# A Minibinder on the Helical Face of Paeniclostridium Bacterioferritin

A tyrosine lies at the center of this site on Paeniclostridium bacterioferritin, offering a binder both an aromatic ring to cover and a hydroxyl for hydrogen bonding. Around it lie a second tyrosine, several aliphatic side chains and a border of charged residues. The structures described here are computed, and each statement about binding is a prediction drawn from a modeled interface, not a measurement.

The target sequence is: MKEYNNQVYVSSQPYPSIRVKGKNIFYAEILMDDYAGYISEFSAISQYIYHSLDLGKVDKNLANMYIQISKVEMHHLDILGQVITLLGGNPQYRGSYSTNFKPWNGSFVYYGVNICERLYKDLESEYSAIASYKRHIEIIDDEYIRKILQRIILDEKVHIKHFKSAIKKYCN

The starting binder, of 78 residues, is: NIEEEISEFAKFTIDAMVENKDDPEAMKKIKEELKEFKKTHSPKDIDLLILFLLIYLVEDDDDDDDDEIIQFFVSLLN

Modelled complex:
Amino acid sequence: MKEYNNQVYVSSQPYPSIRVKGKNIFYAEILMDDYAGYISEFSAISQYIYHSLDLGKVDKNLANMYIQISKVEMHHLDILGQVITLLGGNPQYRGSYSTNFKPWNGSFVYYGVNICERLYKDLESEYSAIASYKRHIEIIDDEYIRKILQRIILDEKVHIKHFKSAIKKYCN
Amino acid sequence: NIEEEISEFAKFTIDAMVENKDDPEAMKKIKEELKEFKKTHSPKDIDLLILFLLIYLVEDDDDDDDDEIIQFFVSLLN
Repeated sequence: MKEYNNQVYVSSQPYPSIRVKGKNIFYAEILMDDYAGYISEFSAISQYIYHSLDLGKVDKNLANMYIQISKVEMHHLDILGQVITLLGGNPQYRGSYSTNFKPWNGSFVYYGVNICERLYKDLESEYSAIASYKRHIEIIDDEYIRKILQRIILDEKVHIKHFKSAIKKYCN
Repeated sequence: NIEEEISEFAKFTIDAMVENKDDPEAMKKIKEELKEFKKTHSPKDIDLLILFLLIYLVEDDDDDDDDEIIQFFVSLLN
């Protein structure tokens, strides 16, 4: 796998240092939902890779967009995993409060085959991720974590612009 | 039919939110109506509401206000 600079799919702002104020298992569990809950980085990675694979023989440009965005979500997963570890958690692939602490599984992914339905569903997923991060910024009293989540939101906003552009091209 | 009712509710709700964006009490009432919809409709109906909201808002220009509106609806309905 080649490491490429995917500046098109990320904000131009640097990622902040990965730090926390101290151990806090409550904050770790909040972030587990963002890590591998229903609305999570792991769900996004899995869904976008699936959409890319299914599109591969139909539209290579759209498939490439999905795979490149999924790589950004992999970076977010790594960041969240490190934060969870620093907080005293164990970043196993599970959610927390939203999933009743159950393991992540493939039923969290949308598998529809219609290109336009996929694009709208993926656009919804990006907005849902932002909404979740904003809620967690409001309740986590740790500025290092808040800056990390704010920075992740900037990437999700870039993805939204790409999904909106794709919708205009493929749903009209 | 239920699909048409949901589409009309989506449009009404967007129009109400745009008209009342600077009125906290009106926005609170819109939030309460969305929560009631969630309580009284199936997951399939909620998915359809979100789809109509996205369709109506995505065809506008890239307006940050539309993104905030979509986030508001998605956060309440999911």

The binder meets the target through its third and fourth helices. Each mutant is made from and compared with the template, meaning the best design up to that point.

## The fourth helix and the target's Tyr127

The first mutant changes the binder's glutamine 71 to phenylalanine and serine 75 to histidine. Gln71 rests against the target's Ile130 and hydrogen bonds to its Lys134, while Ser75 only grazes its Ala131 and Arg135. Predicted binding is weaker. The binder adopts a different pose, with neither new ring in lasting contact. Phenylalanine cannot accept the lysine's hydrogen bond, which may account for part of the loss.

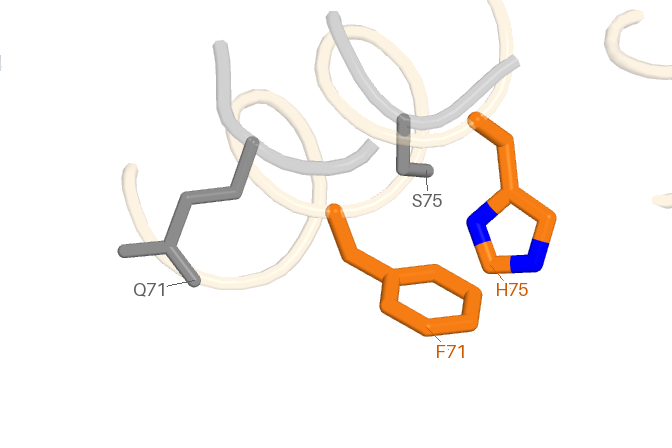
Glutamine 71 to phenylalanine and serine 75 to histidine, with the old binder overlaid on the new pose, old side chains gray and new ones orange; target residues, blue in these close-ups, are too distant to appear. Only one of the repeated predictions is pictured each time, with dashes for its possible hydrogen bonds; the discussion ignores those that don't recur across predictions.

Next, aspartate 67 to isoleucine is combined with isoleucine 70 to valine. Both original residues lie against the target's Tyr127, and Asp67 also hydrogen bonds to it and forms a salt bridge with the target's Lys164. The calculation strongly disfavors the pair and finds no reliable pose. Removing a carboxylate while trimming a hydrophobic neighbor plausibly loosens the hold on the tyrosine, though the two effects cannot be separated.

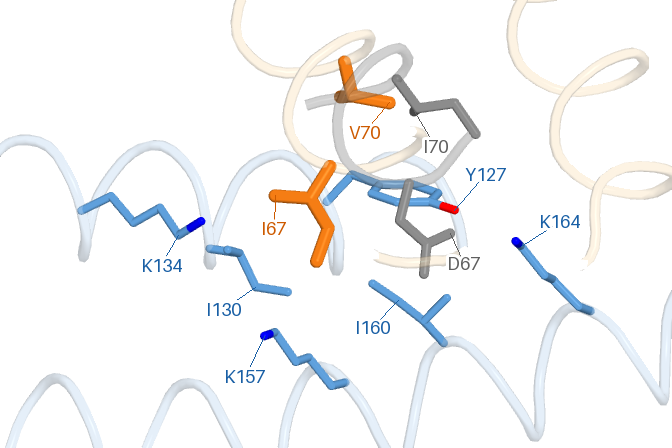
Aspartate 67 to isoleucine and isoleucine 70 to valine, with target residues including Tyr127, Ile130 and Lys164.

Another mutant carries aspartate 60 to asparagine and serine 75 to lysine. Asp60, in the third helix, has no regular partner, and Ser75 only skirts the target. Predicted affinity falls. Neither new side chain engages, and while the binder's Val58 reaches the target's Ile167 and Lys168, its Asn78 loses hydrogen bonds to the target's Glu124 and Ser128. Any effect of the added positive charge appears to be indirect.

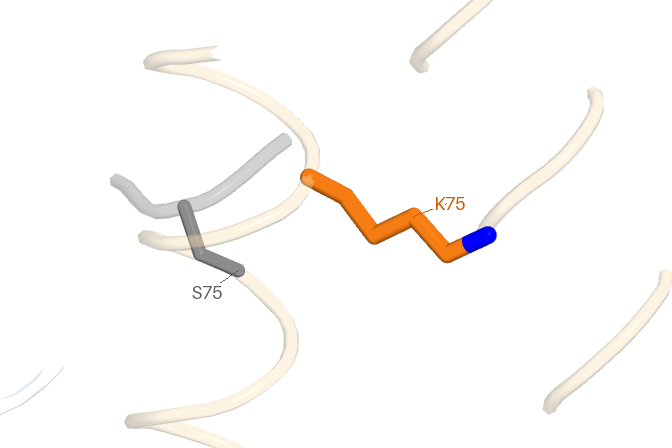
Serine 75 to lysine, with the old binder overlaid on the new pose and no target residue near enough to show.

## Around the target's Tyr120

The binder's Ile55 leans on the target's Tyr120. One mutant changes isoleucine 55 to tyrosine and the peripheral serine 75 to asparagine. Predicted binding is much weaker. Tyr55 still meets Tyr120 and Asn75 finds no partner, but the pose shifts. The third helix gains contact with the target's Leu123 and Lys168, while the binder's Gln71, Val74 and Asn78 part from Ile130, Tyr127 and Glu124, respectively. The larger ring may tilt the binder at the fourth helix's expense.

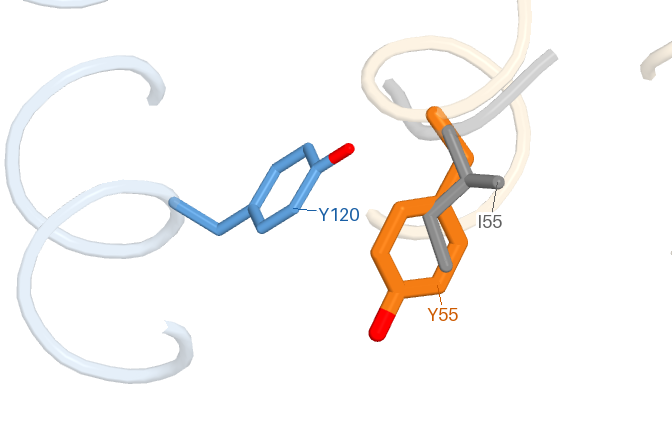
Isoleucine 55 to tyrosine beside the target's Tyr120.

Isoleucine 55 to leucine is then paired with aspartate 67 to phenylalanine, altering both the contact with Tyr120 and the polar links to Tyr127 and Lys164. Predicted affinity falls sharply, and the model cannot place the binder with confidence. The loss of the carboxylate is the more drastic chemical change, but leucine's different branching could also contribute.

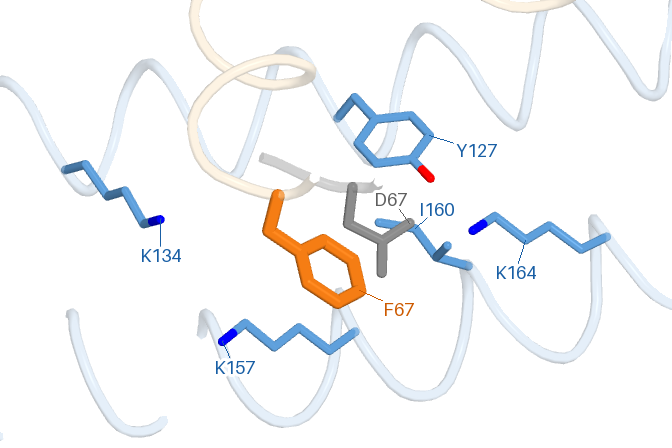
Aspartate 67 to phenylalanine, overlaid on the template's pose, with target residues including Tyr127, Ile160 and Lys164.

Leucine 54 to tyrosine is tested alone. The binder's Leu54 nestles among the target's Tyr120, Glu124 and Tyr127. This replacement is heavily disfavored by the calculation, and no dependable pose emerges. The space between the target's tyrosines probably suits a compact aliphatic group and cannot take a long, rigid ring with a polar tip.

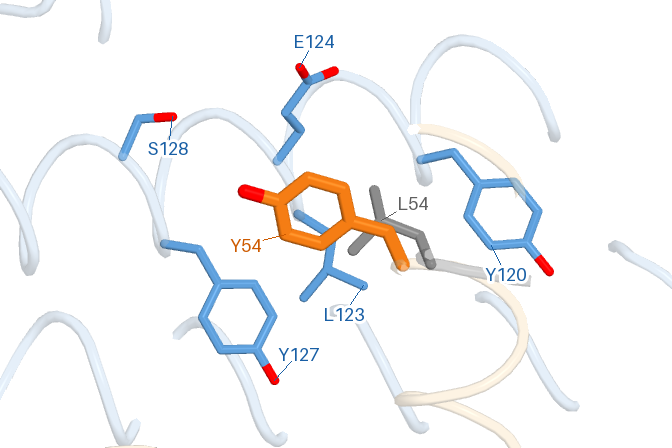
Leucine 54 to tyrosine among the target's Tyr120, Leu123, Glu124, Tyr127 and Ser128.

## The polar border

Aspartate 67 to serine and glutamine 71 to glutamate together alter the binder's links to the target's Tyr127 and Lys164 on one side and Ile130 and Lys134 on the other. Predicted binding is reduced. Glu71 stays against Ile130 and forms a salt bridge with Lys134, but Ser67 only brushes Tyr127, and Asn78 again loses its hydrogen bonds. The new ion pair apparently does not repay what is surrendered.

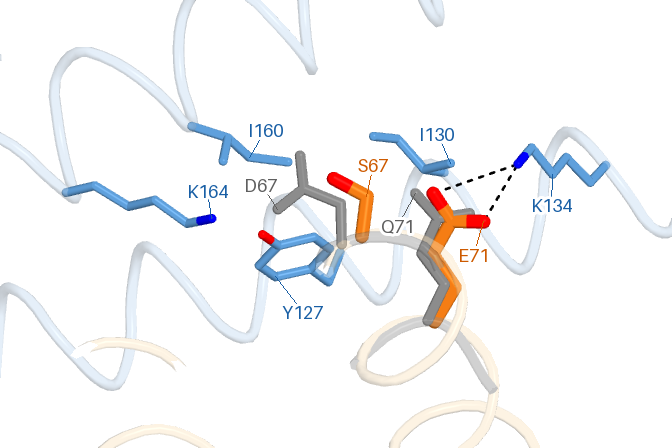
Glutamine 71 to glutamate and aspartate 67 to serine, with target residues including Tyr127, Lys134 and Lys164.

At the binder's C-terminus, asparagine 78 to histidine replaces the residue that hydrogen bonds to the target's Glu124 and Ser128. Predicted binding is essentially unchanged, and the template is kept. His78 retains only the bond to Glu124. The binder's Gln71 trades Lys134 for the backbone of Tyr127, and its Asp47 comes near the like-charged Glu124. This edge seems to tolerate some rearrangement of its hydrogen bonds.

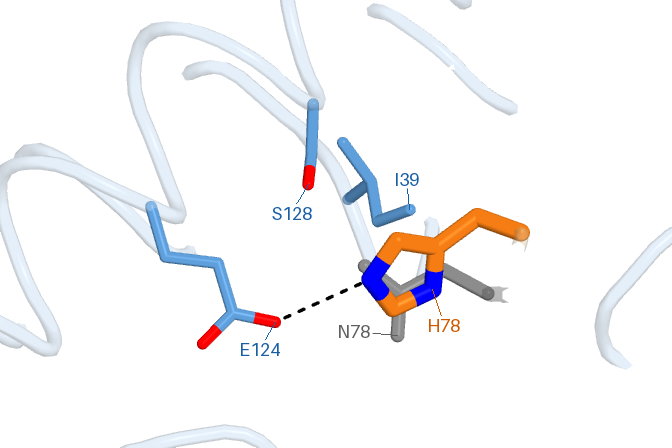
Asparagine 78 to histidine near the target's Ile39, Glu124 and Ser128.

The next mutant combines aspartate 67 to glutamate with glutamine 71 to lysine, lengthening the partner of Tyr127 and Lys164 and putting a charge on the partner of Ile130 and Lys134. Predicted binding is far weaker, with no trustworthy pose. Repulsion between Lys71 and the target's Lys134 is a likely factor, and the longer acid may also fit poorly.

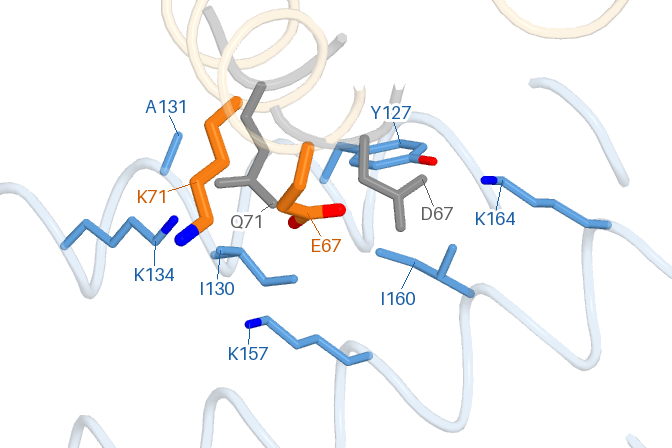
Aspartate 67 to glutamate and glutamine 71 to lysine, overlaid on the template's pose, with target residues including Tyr127, Lys134 and Lys164.

## The third helix and the loop beyond it

The binder's Ile50 lies against the target's Glu124, about a turn from the contact between Ile55 and Tyr120. With isoleucine 50 to histidine and isoleucine 55 to tryptophan, predicted affinity drops steeply. The model settles on no convincing pose. Two rings in place of branched aliphatic groups may keep the helix from seating, though either could be responsible.

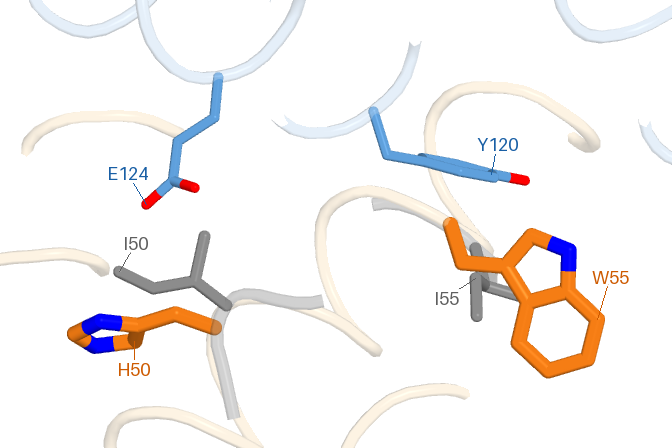
Isoleucine 55 to tryptophan and isoleucine 50 to histidine, with the target's Tyr120 and Glu124.

Aspartate 64 to glutamate, at a loop position with no regular target contact, now accompanies glutamine 71 to glutamate, at the position touching Ile130 and Lys134. Predicted binding is improved, and this mutant becomes the template. Glu64 stays free, while Glu71 lies along Lys134 and forms a salt bridge with it. The pose shifts so that the binder's Leu54 reaches the target's Leu123 and its Leu57 meets Tyr127 and Lys164, both of which Asp67 releases. Charge pairing and broader hydrophobic contact could each help. Since Glu71 also appeared in a disfavored mutant, its value may depend on its neighbors.

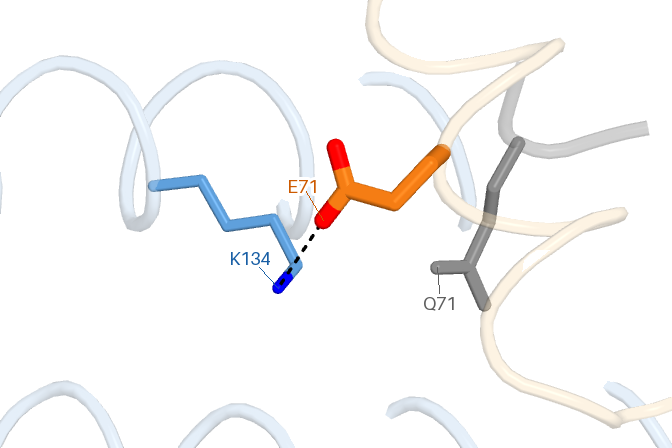
Glutamine 71 to glutamate beside the target's Lys134, with the old binder overlaid on the new pose.

The same loop position, still clear of the target, then changes from glutamate 64 to isoleucine. Predicted affinity rises, and the replacement is carried forward. Ile64 makes no lasting contact either, so direct recognition does not explain the gain. The binder's Asp61 now forms a salt bridge with Lys164 and its Asp66 hydrogen bonds to Tyr127, while its Leu57 leaves Lys164 and its Leu77 leaves Tyr127. Removing a charge from this very acidic stretch may let the neighboring aspartates settle against the target.

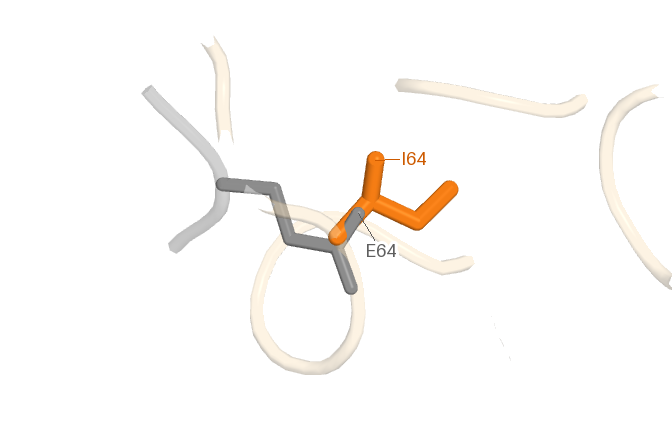
Glutamate 64 to isoleucine, with the old binder overlaid on the new pose and no target residue close enough to draw.

## The patch from the target's Ile130 to Arg135

In the current template, the binder's Val74 sits against the target's Ala131 and Arg135. Valine 74 to glycine is strongly disfavored by the calculation. Gly74 scarcely reaches Ala131, and although the binder's Ile70 moves against that alanine, its Leu77 loses both Ala131 and Arg135. Glycine probably leaves a gap and may also destabilize the helix.

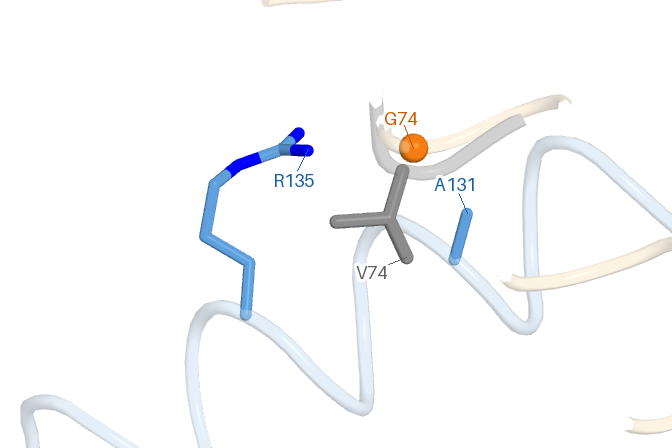
Valine 74 to glycine opposite the target's Ala131 and Arg135.

Valine 74 to isoleucine, at the same contact, comes with glutamate 33 to lysine, in the second helix and out of touch with the target. Predicted binding is stronger, and both replacements enter the template. Ile74 keeps Ala131 and Arg135 and adds Lys134, the binder's Leu57 returns to Lys164, and Lys33 has no partner. Fuller coverage of the small alanine and the hydrocarbon stems around it would agree with the glycine result, but a contribution from Lys33 cannot be excluded.

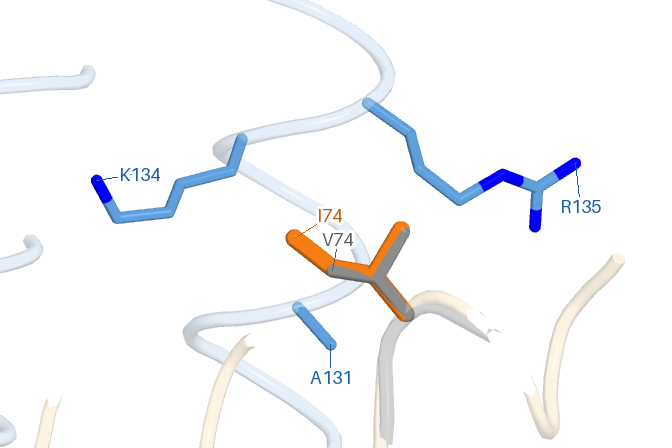
Valine 74 to isoleucine with the target's Ala131, Lys134 and Arg135.

The binder's Ile70 now spans the target's Tyr127, Ile130 and Lys134, whereas its Glu59 has no regular contact. Glutamate 59 to lysine with isoleucine 70 to methionine greatly reduces predicted binding. Lys59 stays free, and Met70 touches only Tyr127. In the shifted pose, the binder's Leu57 loses Tyr127 and Lys164, although Asp67 regains the tyrosine and Glu71 re-forms its salt bridge with Lys134. A flexible, unbranched chain may fill this space less well than isoleucine.

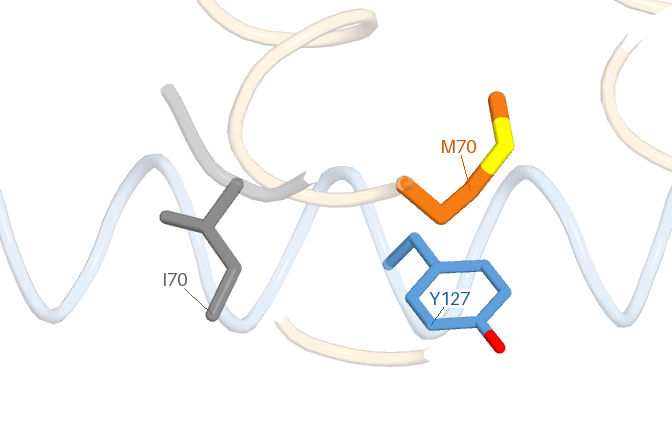
Isoleucine 70 to methionine beside the target's Tyr127, with the old binder overlaid on the new pose.

Isoleucine 70 to methionine is also combined with leucine 51 to lysine, which replaces a hydrophobic contact with the target's Tyr120. Predicted binding is again much weaker. Lys51 trades Tyr120 for a salt bridge with the target's Glu117, and Met70 keeps only Tyr127. The pose shifts, and Asp67 takes up Tyr127 and Lys164 as Leu57 loses both and Asp66 loses its hydrogen bond. The recurring pattern casts suspicion on methionine, although it is never tested alone.

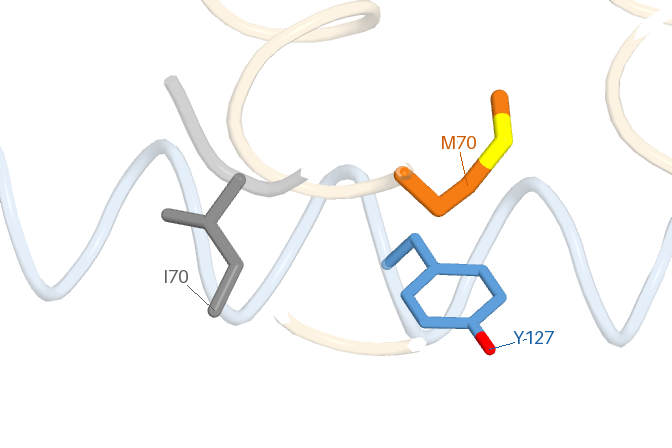
Isoleucine 70 to methionine in the mutant carrying Lys51, with the target's Tyr127 and the old binder overlaid on the new pose.

## The assembled interface

The best design carries glutamate 33 to lysine, aspartate 64 to isoleucine, glutamine 71 to glutamate and valine 74 to isoleucine. Its predicted binding is far stronger than that of the starting binder, and its interface is modeled with confidence.

Its sequence is: NIEEEISEFAKFTIDAMVENKDDPEAMKKIKEKLKEFKKTHSPKDIDLLILFLLIYLVEDDDDIDDDEIIEFFISLLN

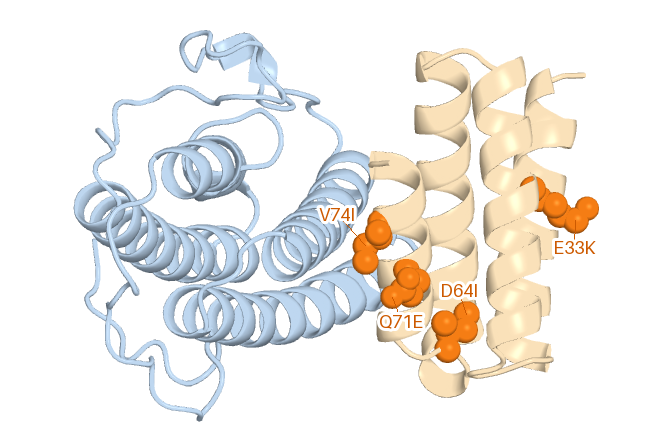
The whole final complex, with the target pale blue, the binder pale orange and side chains that differ from the start as orange spheres.

The predictions favor a hydrophobic surround for the target's Tyr127, supplied by the binder's Leu54, Leu57, Ile69, Ile70 and Phe73. Toward the target's Tyr120 and Glu124, they favor keeping aliphatic side chains at binder positions 50, 51, 54 and 55. At the other end, branched Ile70 and Ile74, with Leu77, cover the patch from the target's Ile130 to Arg135.

Acidic groups suit the target's lysine border. The binder's Asp61 pairs with Lys164 and Lys168, Asp66 with Lys164 and the Tyr127 hydroxyl, and Asp67 with Lys157. Glu71 has no persistent contact in the best design, while isoleucine is preferred to glutamate at position 64 without touching the target.

The calculation argues most directly against tyrosine at binder position 54 and glycine at 74. Paired replacements also counsel caution over rings at 50 and 55, lysine at 51, changes to Asp67, methionine or valine at 70, lysine or phenylalanine at 71, and larger residues at 75. On this face, the predictions favor closely fitted aliphatic side chains edged by carboxylates.